Q: What is the target, and where is its site?

A: It is a U-box domain-containing protein from Adineta steineri, possibly just one domain of it. The site is mostly loops, with part of a helix.

Q: The target sequence is: MENFKSLTCPITLARFIEPVIGSDCHTYERSAIVEWLQKHQTSPMTCQLMSIDSLRPNLAIKNLIDEISEITKTHQNSIPTDITPQIISDRPPPIPPRQSSKSINLDFR

The starting antibody Fv, numbered sequentially along each of VH and VL, is: VH: QITLKESGPTLVKPTQTLTLTCTVSGFSVDPAIINWIRQPPGKALEWLGVITILSTPHYNAAFMSRLTITKDNSKNQVVLTMNNMDPVDTATYYCARLVLIDGGNGLAYWGQGTLVTVSS VL: DIQMTQSPSSLSASVGDRVTITCKASQDISSNLAWYQQKPGKAPKLLIYDASSRYTGVPDRFSGSGYGTDFTFTISSLQPEDIATYFCQQKDGPTLTFGQGTKLEIK

The predicted pose of the binder on its target:
Amino acid sequence: MENFKSLTCPITLARFIEPVIGSDCHTYERSAIVEWLQKHQTSPMTCQLMSIDSLRPNLAIKNLIDEISEITKTHQNSIPTDITPQIISDRPPPIPPRQSSKSINLDFR
Amino acid sequence: QITLKESGPTLVKPTQTLTLTCTVSGFSVDPAIINWIRQPPGKALEWLGVITILSTPHYNAAFMSRLTITKDNSKNQVVLTMNNMDPVDTATYYCARLVLIDGGNGLAYWGQGTLVTVSS
Amino acid sequence: DIQMTQSPSSLSASVGDRVTITCKASQDISSNLAWYQQKPGKAPKLLIYDASSRYTGVPDRFSGSGYGTDFTFTISSLQPEDIATYFCQQKDGPTLTFGQGTKLEIK
């Protein structure tokens, strides 16, 4: 069963809302990495030069986050009618591995 | 060599304020995520709080009214302050660095710990 | 806050035995779980992160599994040097919660 690794920002320690990928190939929450780069001109992961202009939306992670959100909403909204005392729909663990998350292989130095 | 070292050991009296300093070496504290954890004698680990790379602290709700965590980049240190100490706060206090590993995370580097004793 | 219930609280086993420790989270934490070993008088050491990944230098006899709320830590063949207390730890968000620990004794 696949899990949704790399859905957490390394800066905020919270799940992504607006994931962006830097020239360092790491994904960050946009507001957090912009705040970091306004103070530092380097990747927080590699310490190499990085600019705000190099940030791009991480559409793979954004689409995965949006897909998970839609599955949750669809499951909650799909309550069976006419069922007493019949089968009640359970919450299945839907795992749609459409796009793999990028591996992040870092130690801070 | 990556190291963290807590100040102390420390003896404080009830109601006094504890201040502990975590001095780090082998890395800059500025982009680091540093946690404080304590362990009463013979008991479980208790997480106290964390300070992020943006210098934003997050605290355990049970302690947050008494805790302050700050970074001092010029000294490469993280400082824990805990007000109104009580004998039940007697414990070994650790600072530890959270690192990102292959899309996950863990407290990979720990200080040796420092004993804080709260007694009259 | 997320509560971590670790079981058993203590156990005794013989060298060579398979040892299993469990953690249950009070809510879904995905795979955001780590396992630590703490020997007497020492700081904890990270063994397993992301539920199932071994940290660098950790022997193959240590493993973890689980997703969501139910997690398992296993020592496949217990060695004398594995006497320690083992803790699980969740991190789904900026806060951390430790389990209460499992004290492992030999025989």
């Amino acid at each position: 069963m696949e899990n949704f690794k790399s859905l957490t920002c390394p800066i905020t320690l919270a799940r992504f809302i607006e994931p962006v990928i830097g020239s360092d190939c790491h994904t960050y929450e946009r507001s957090a990495i912009v705040e970091w780069l306004q103070k530092h001109q380097t990747s927080p992961m590699t310490c190499q030069l990085m600019s705000i202009d190099s940030l791009r939306p991480n559409l793979a992670i954004k689409n995965l986050i949006d897909e998970i959100s839609e599955i949750t909403k669809t499951h909650q909204n799909s309550i069976p009618t006419d069922i007493t005392p019949q089968i009640i729909s359970d919450r299945p663990p839907p795992i749609p591995p459409r796009q793999s998350s990028k591996s992040i292989n870092l130690d801070f130095r | 060599q990556i190291t963290l070292k807590e100040s102390g050991p420390t003896l404080v009296k009830p109601t006094q304020t504890l201040t502990l300093t975590c001095t780090v070496s082998g890395f800059s504290v500025d982009p680091a995520i540093i946690n404080w954890i304590r362990q009463p004698p013979g008991k479980a680990l208790e997480w106290l709080g964390v300070i992020t790379i943006l210098s934003t602290p997050h605290y355990n709700a049970a302690f947050m009214s008494r805790l302050t965590i700050t970074k001092d980049n010029s000294k490469n240190q993280v400082v824990l302050t805990m007000n109104n100490m009580d004998p039940v706060d007697t414990a070994t206090y650790y600072c530890a660095r959270l690192v990102l590993i292959d899309g996950g995370n863990g407290l990979a580097y720990w200080g040796q710990g420092t004993l804080v004793t709260v007694s009259s | 806050d997320i509560q971590m219930t670790q079981s058993p609280s203590s156990l005794s086993a013989s060298v060579g035995d398979r040892v299993t420790i469990t953690c249950k989270a009070s809510q879904d934490i995905s795979s955001n779980l780590a396992w630590y070993q703490q020997k007497p008088g020492k700081a904890p050491k990270l063994l397993i992160y992301d539920a199932s990944s071994r940290y660098t230098g950790v022997p193959d006899r240590f493993s973890g599994s689980g997703y969501g709320t139910d997690f398992t830590f296993t020592i496949s063949s217990l060695q004398p040097e594995d006497i320690a207390t083992y803790f699980c730890q969740q991190k789904d968000g900026p806060t951390l919660t430790f389990g209460q620990g499992t004290k492992l004794e030999i025989k």

How are variants judged?

A: Each is compared with the reference, the best design so far. All structures and outcomes are computed predictions, not laboratory measurements.

Q: What verdict would you give VH D102S, in CDR-H3?

A: The start has no reliable placement on the target, so the aspartate's contacts are unknown. Unfavourable; predicted binding goes down. The variant cannot be placed either, leaving the cause unclear.

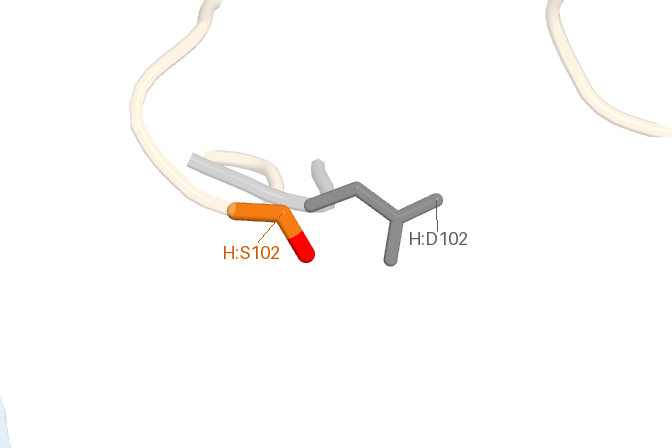
VH D102S, with the old side chain gray and the new orange; target residues, otherwise blue, are too distant to appear. The close-ups each come from a single predicted structure, whose polar contacts are dashed; the discussion ignores those that don't recur across predictions.

Q: How would you rate VH P31L in CDR-H1 with VL D50E in CDR-L2 for affinity?

A: Negative, the prediction suggests. The binding geometry is uncertain before and after, and neither substitution can be singled out.

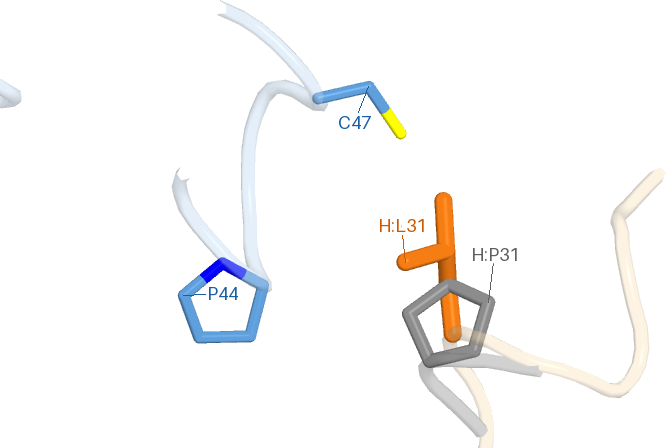
VH P31L near target P44 and C47, with the old binder overlaid on the new pose.

Q: Are VH F27E and I33M, both in CDR-H1, likely to make the binder stickier?

A: No, it is predicted to be less sticky. There are no dependable contacts to explain why, and the start remains the reference.

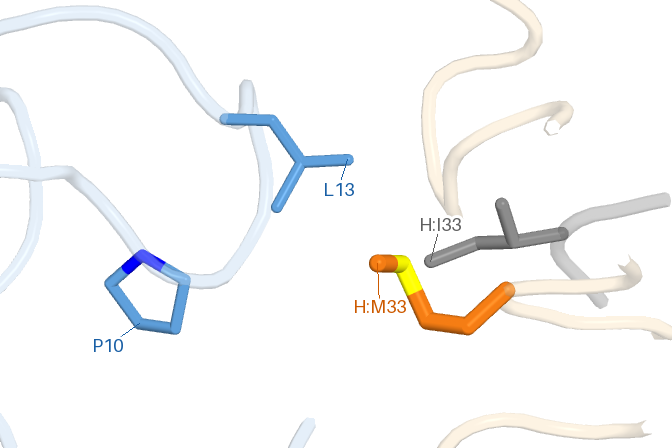
VH I33M beside target P10 and L13.

Q: What is your verdict on VH D30E in CDR-H1 with VH N105F in CDR-H3?

A: Neither original residue has known contacts. Very favourable; predicted binding rises sharply, and this becomes the reference. VH E30 lies against target W36 and H40, hydrogen bonding to the histidine, while VH F105 meets target T8, P10 and L13. Glutamate's longer reach and phenylalanine's nonpolar ring could both help, but their effects cannot be separated.

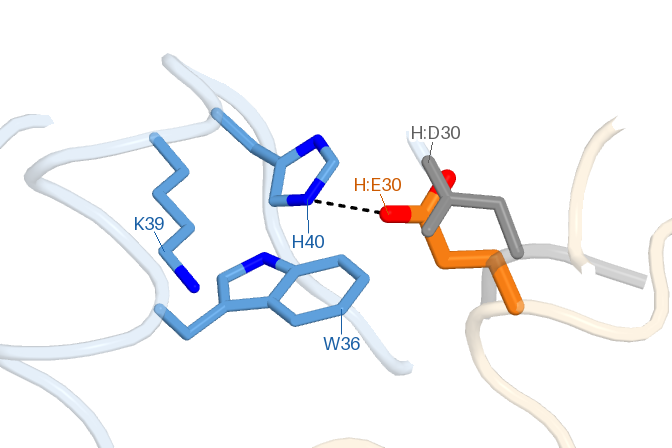
VH D30E with target W36, K39 and H40.

Q: Rate VH R97T, at a CDR-H3 arginine with no stable target contact.

A: Strongly negative for predicted affinity. Threonine makes no lasting contact either, but the binder shifts. Arginine may support the loop's shape.

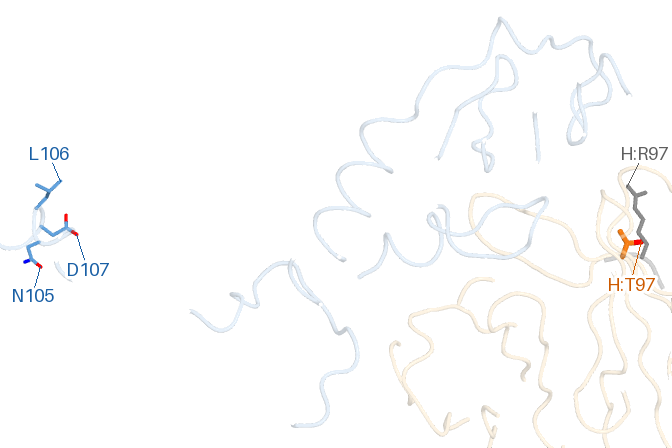
VH R97T near target N105, L106 and D107.

Q: In CDR-H3, VH I101 has no consistent partner and VH D102 grazes target K5. Would I101R with D102N be stickier?

A: No, modelled binding weakens. Arginine finds no partner, asparagine still only grazes target K5, and the pose moves. These contacts do not explain the loss.

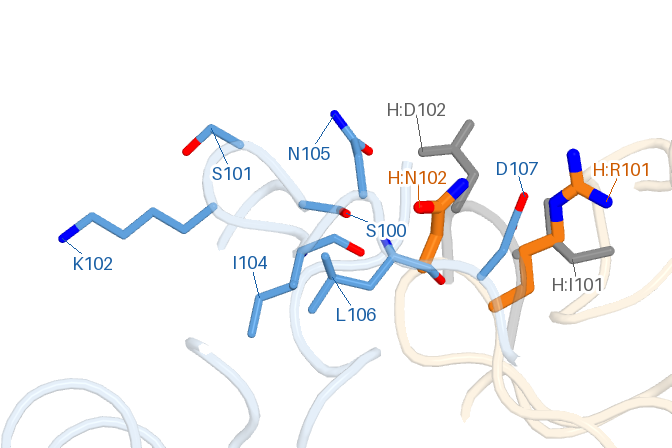
VH I101R and D102N near target S100, K102, I104 and D107.

Q: VH L54, in CDR-H2, nestles against target I11, A32, E35 and W36. What verdict does L54M get?

A: Very unfavourable; predicted binding drops steeply, and the binder loses its reliable placement. Flexible, unbranched methionine may fit this largely helical patch less snugly than leucine.

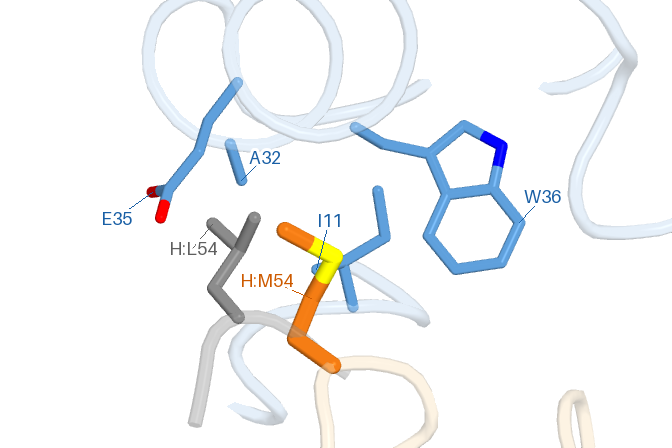
VH L54M with target I11, A32, E35 and W36.

Q: Framework VL Y49 has no firm contact, while VL P94 in CDR-L3 rests on target L13. How do Y49T and P94Y rate together?

A: Negative for expected affinity. VL Y94 still meets target L13, VL T49 stays unengaged, and the pose shifts. Losing proline's rigidity or the framework tyrosine's support could be responsible.

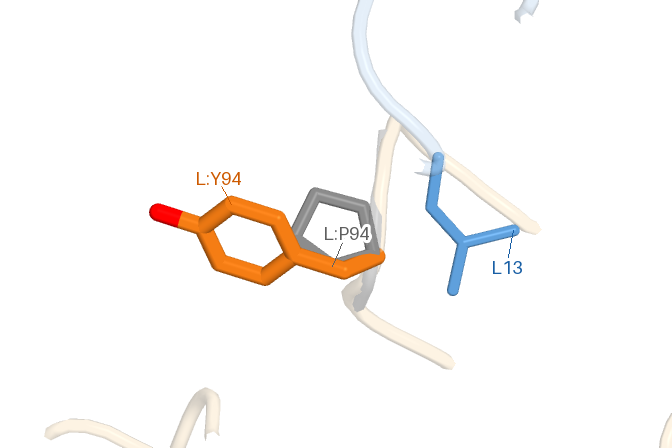
VL P94Y beside target L13, with the old binder overlaid on the new pose.

Q: Would VH L54V be stickier where leucine meets target I11, A32, E35 and W36?

A: No, it is predicted to be far less sticky. No trustworthy pose remains. Valine is also hydrophobic but is a carbon shorter, perhaps too short to span the patch.

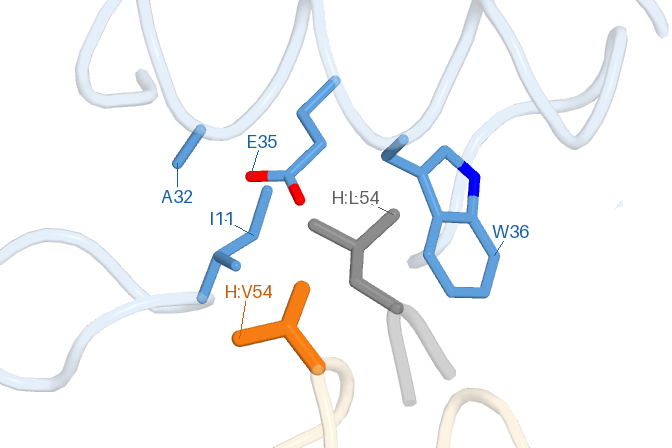
VH L54V with target I11, A32, E35 and W36.

Q: What about VH L54I at that patch, plus VL S31H, where the CDR-L1 serine brushes target N3 and K5?

A: Unfavourable; computed binding falls. In a shifted pose, isoleucine keeps target I11 and W36 but loses A32 and E35, while histidine skims target M1 and I95. Branching nearer the backbone may fit the helix poorly, though histidine could contribute.

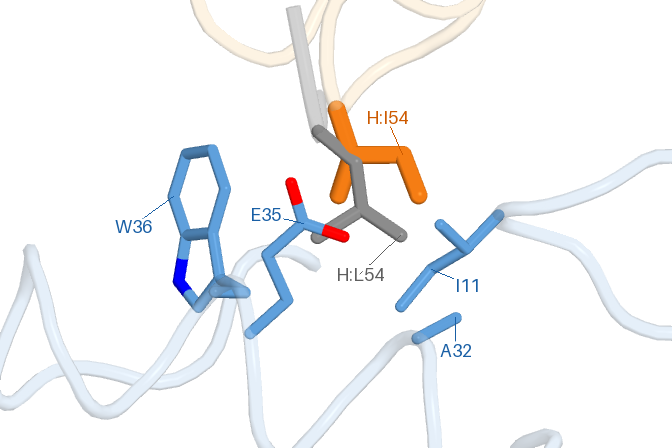
VH L54I with target I11, A32, E35 and W36.

Q: Rate VH L54I paired instead with VH D102Q, replacing the aspartate that grazes target K5.

A: Strongly negative, by prediction. The binder moves, isoleucine retains only target I11, glutamine brushes target R91, and VH F105 loses target T8. Hydrogen bonds form from the VH G103 backbone to target K5 and from VL S30 to the target E2 backbone, but apparently cannot repay the lost packing.

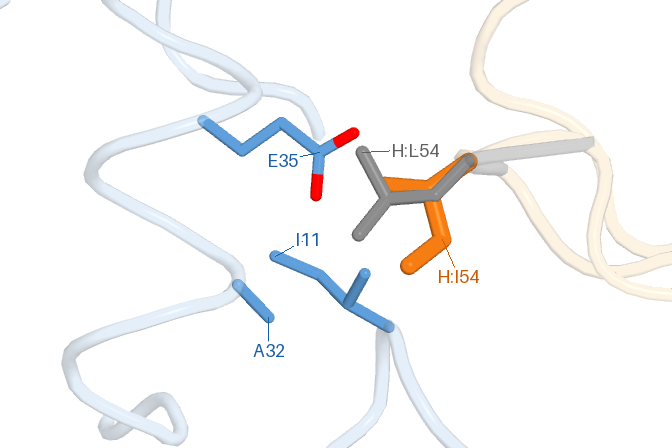
VH L54I near target I11, A32 and E35, with the old binder overlaid on the new pose.

Q: VH I33 sits against target L13, and VH R97 has no settled partner. Are I33L and R97Y likely to add stickiness?

A: No, expected binding is much weaker. The variant cannot be placed reliably. Either altered packing at target L13 or a disturbed CDR-H3 could be the cause.

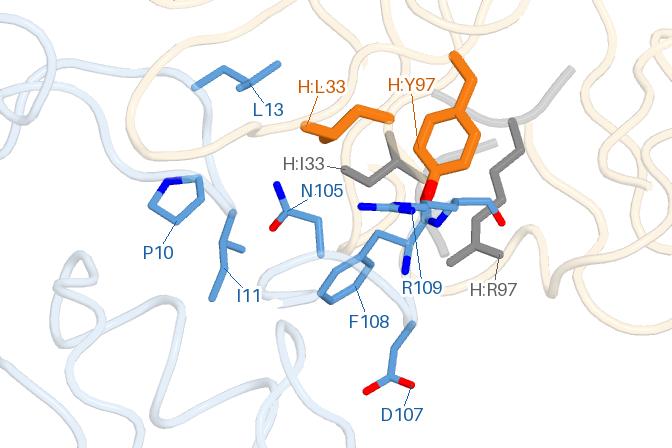
VH I33L and R97Y with target residues including P10, L13, D107 and F108.

Q: What is the verdict on VL T95I with L96M, at CDR-L3 positions lacking stable target contacts?

A: Favourable; predicted binding goes up, and both join the reference. Neither new residue engages the target, but the pose adjusts: VL D92 gains a salt bridge to target R15, while VL D50 stops packing against target K5. The benefit is probably indirect, through the loop's positioning.

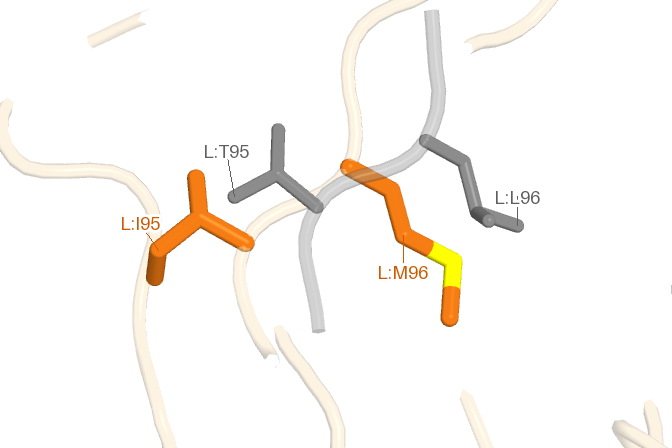
VL T95I and L96M, with no target residue near enough to draw.

Q: VH L98, in CDR-H3, leans on target L13. How does L98R rate?

A: Negative for modelled affinity. The binder adopts a different pose, with arginine only skimming target T8 and L13. A charge probably suits this nonpolar contact poorly.

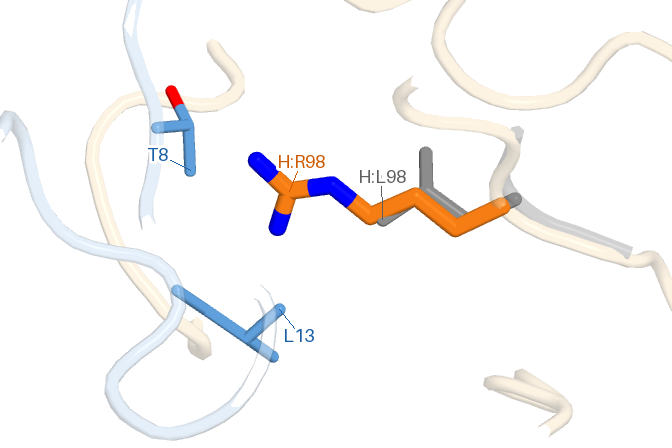
VH L98R near target T8 and L13, with the old binder overlaid on the new pose.

Q: Is VH I33M alone stickier, given that isoleucine touches target L13?

A: No, predicted binding is far weaker. Methionine keeps that contact, but the binder shifts. VH L54 loses target I11 and VL K91 loses its hydrogen bond to the target L13 backbone, although VL D50 regains packing with target K5. The longer side chain may displace neighbouring contacts.

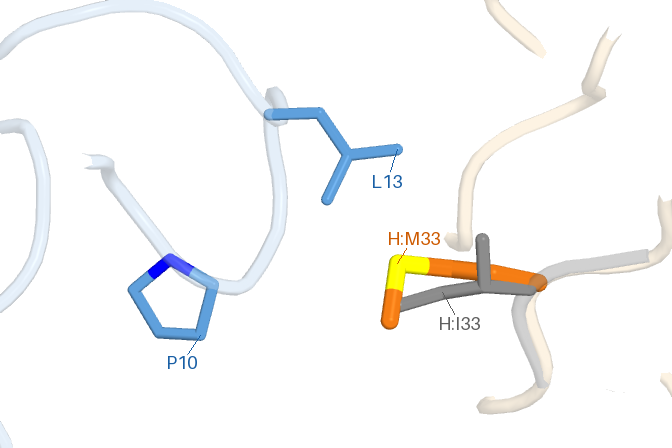
VH I33M near target P10 and L13, with the old binder overlaid on the new pose.

Q: And your verdict on VH I33T, at the same contact with target L13?

A: Favourable; computed binding rises, making this the reference. Threonine still meets target L13, and a shift lets framework VL Y67 rest on target N3 and hydrogen bond to the target F4 backbone. Threonine branches like isoleucine but is smaller, which may let the binder settle better.

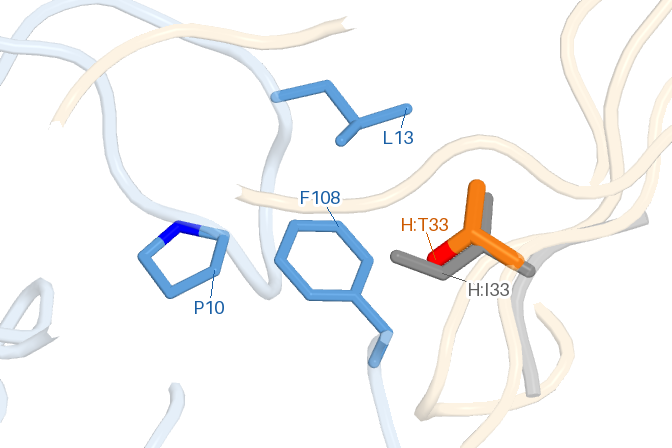
VH I33T with target P10, L13 and F108.

Q: VH T33 touches target L13, and VL N32 in CDR-L1 hydrogen bonds to target S6. Rate VH T33I with VL N32Q.

A: Negative for predicted affinity. Isoleucine keeps target L13, but glutamine loses the hydrogen bond. As the pose moves, VH P31, L100 and F105 lose target P44, M45 and T8, respectively. Extra bulk at either position may be responsible.

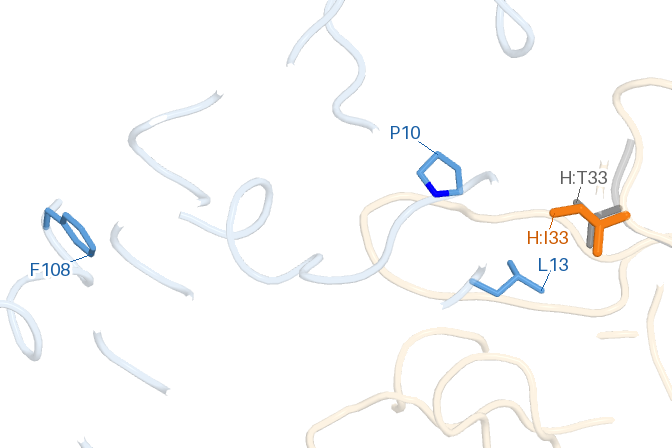
VH T33I with target P10, L13 and F108.

Q: VH G26 in CDR-H1 has no regular partner, and VH G103 in CDR-H3 brushes target Q99. Would G26Q with G103R be stickier?

A: No, it is expected to be less sticky. Glutamine stays unengaged and arginine grazes target N3 and F4. The binder shifts, breaking VL N32's hydrogen bond to target S6, VL D50's salt bridge to target K5 and VL Y67's packing with target N3. Either loop may need glycine's compactness or flexibility.

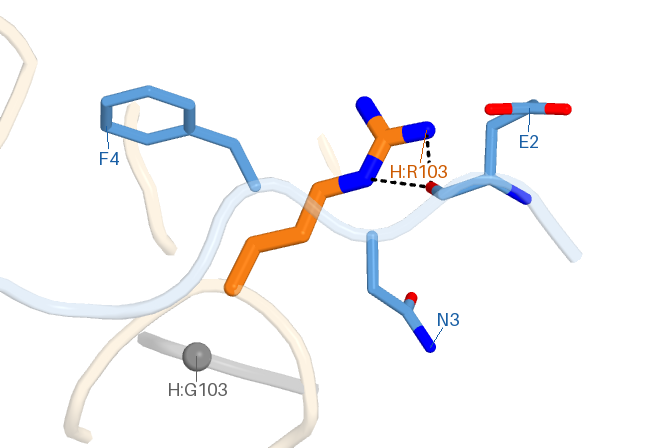
VH G103R near target E2, N3 and F4, with the old binder overlaid on the new pose.

Q: Which design is best overall?

A: The one carrying VH D30E, I33T and N105F with VL T95I and L96M. Its predicted binding is far better than the start's, with moderate confidence in the interface. Its sequence is: VH: QITLKESGPTLVKPTQTLTLTCTVSGFSVEPATINWIRQPPGKALEWLGVITILSTPHYNAAFMSRLTITKDNSKNQVVLTMNNMDPVDTATYYCARLVLIDGGFGLAYWGQGTLVTVSS VL: DIQMTQSPSSLSASVGDRVTITCKASQDISSNLAWYQQKPGKAPKLLIYDASSRYTGVPDRFSGSGYGTDFTFTISSLQPEDIATYFCQQKDGPIMTFGQGTKLEIK

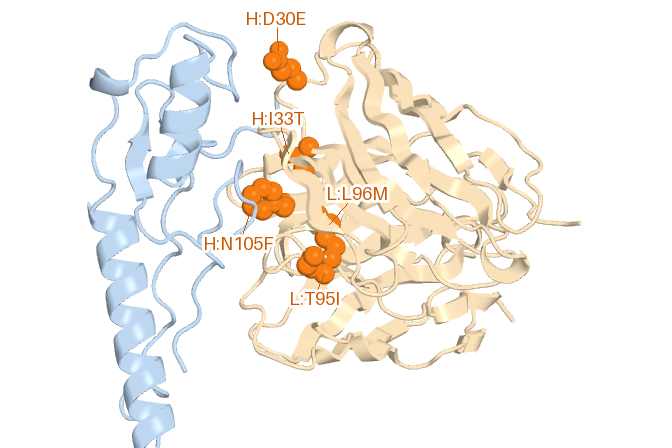
The final complex, target pale blue and binder pale orange, with side chains that differ from the start as orange spheres.

Q: What does this target want from a binder?

A: The predictions favour closely fitted, mostly nonpolar packing. Target L13 is surrounded by VH T33, V50, T52 and L98 and VL K91 and P94, with small threonine preferred at VH 33. Leucine at VH 54 best fits target I11 and the helix. Phenylalanine at VH 105 covers target T8 and P10, and glutamate at VH 30 reaches target W36 and H40, though these two are supported only as a pair.

The favoured design adds polar contacts: VL D50 and D92 form salt bridges with target K5 and R15, and VL N32 hydrogen bonds to target S6. It also keeps VH R97, which ends up against target D107. The predictions discourage methionine at VH 33, arginine at VH 98, and replacing VH L54 even with similar hydrophobic residues.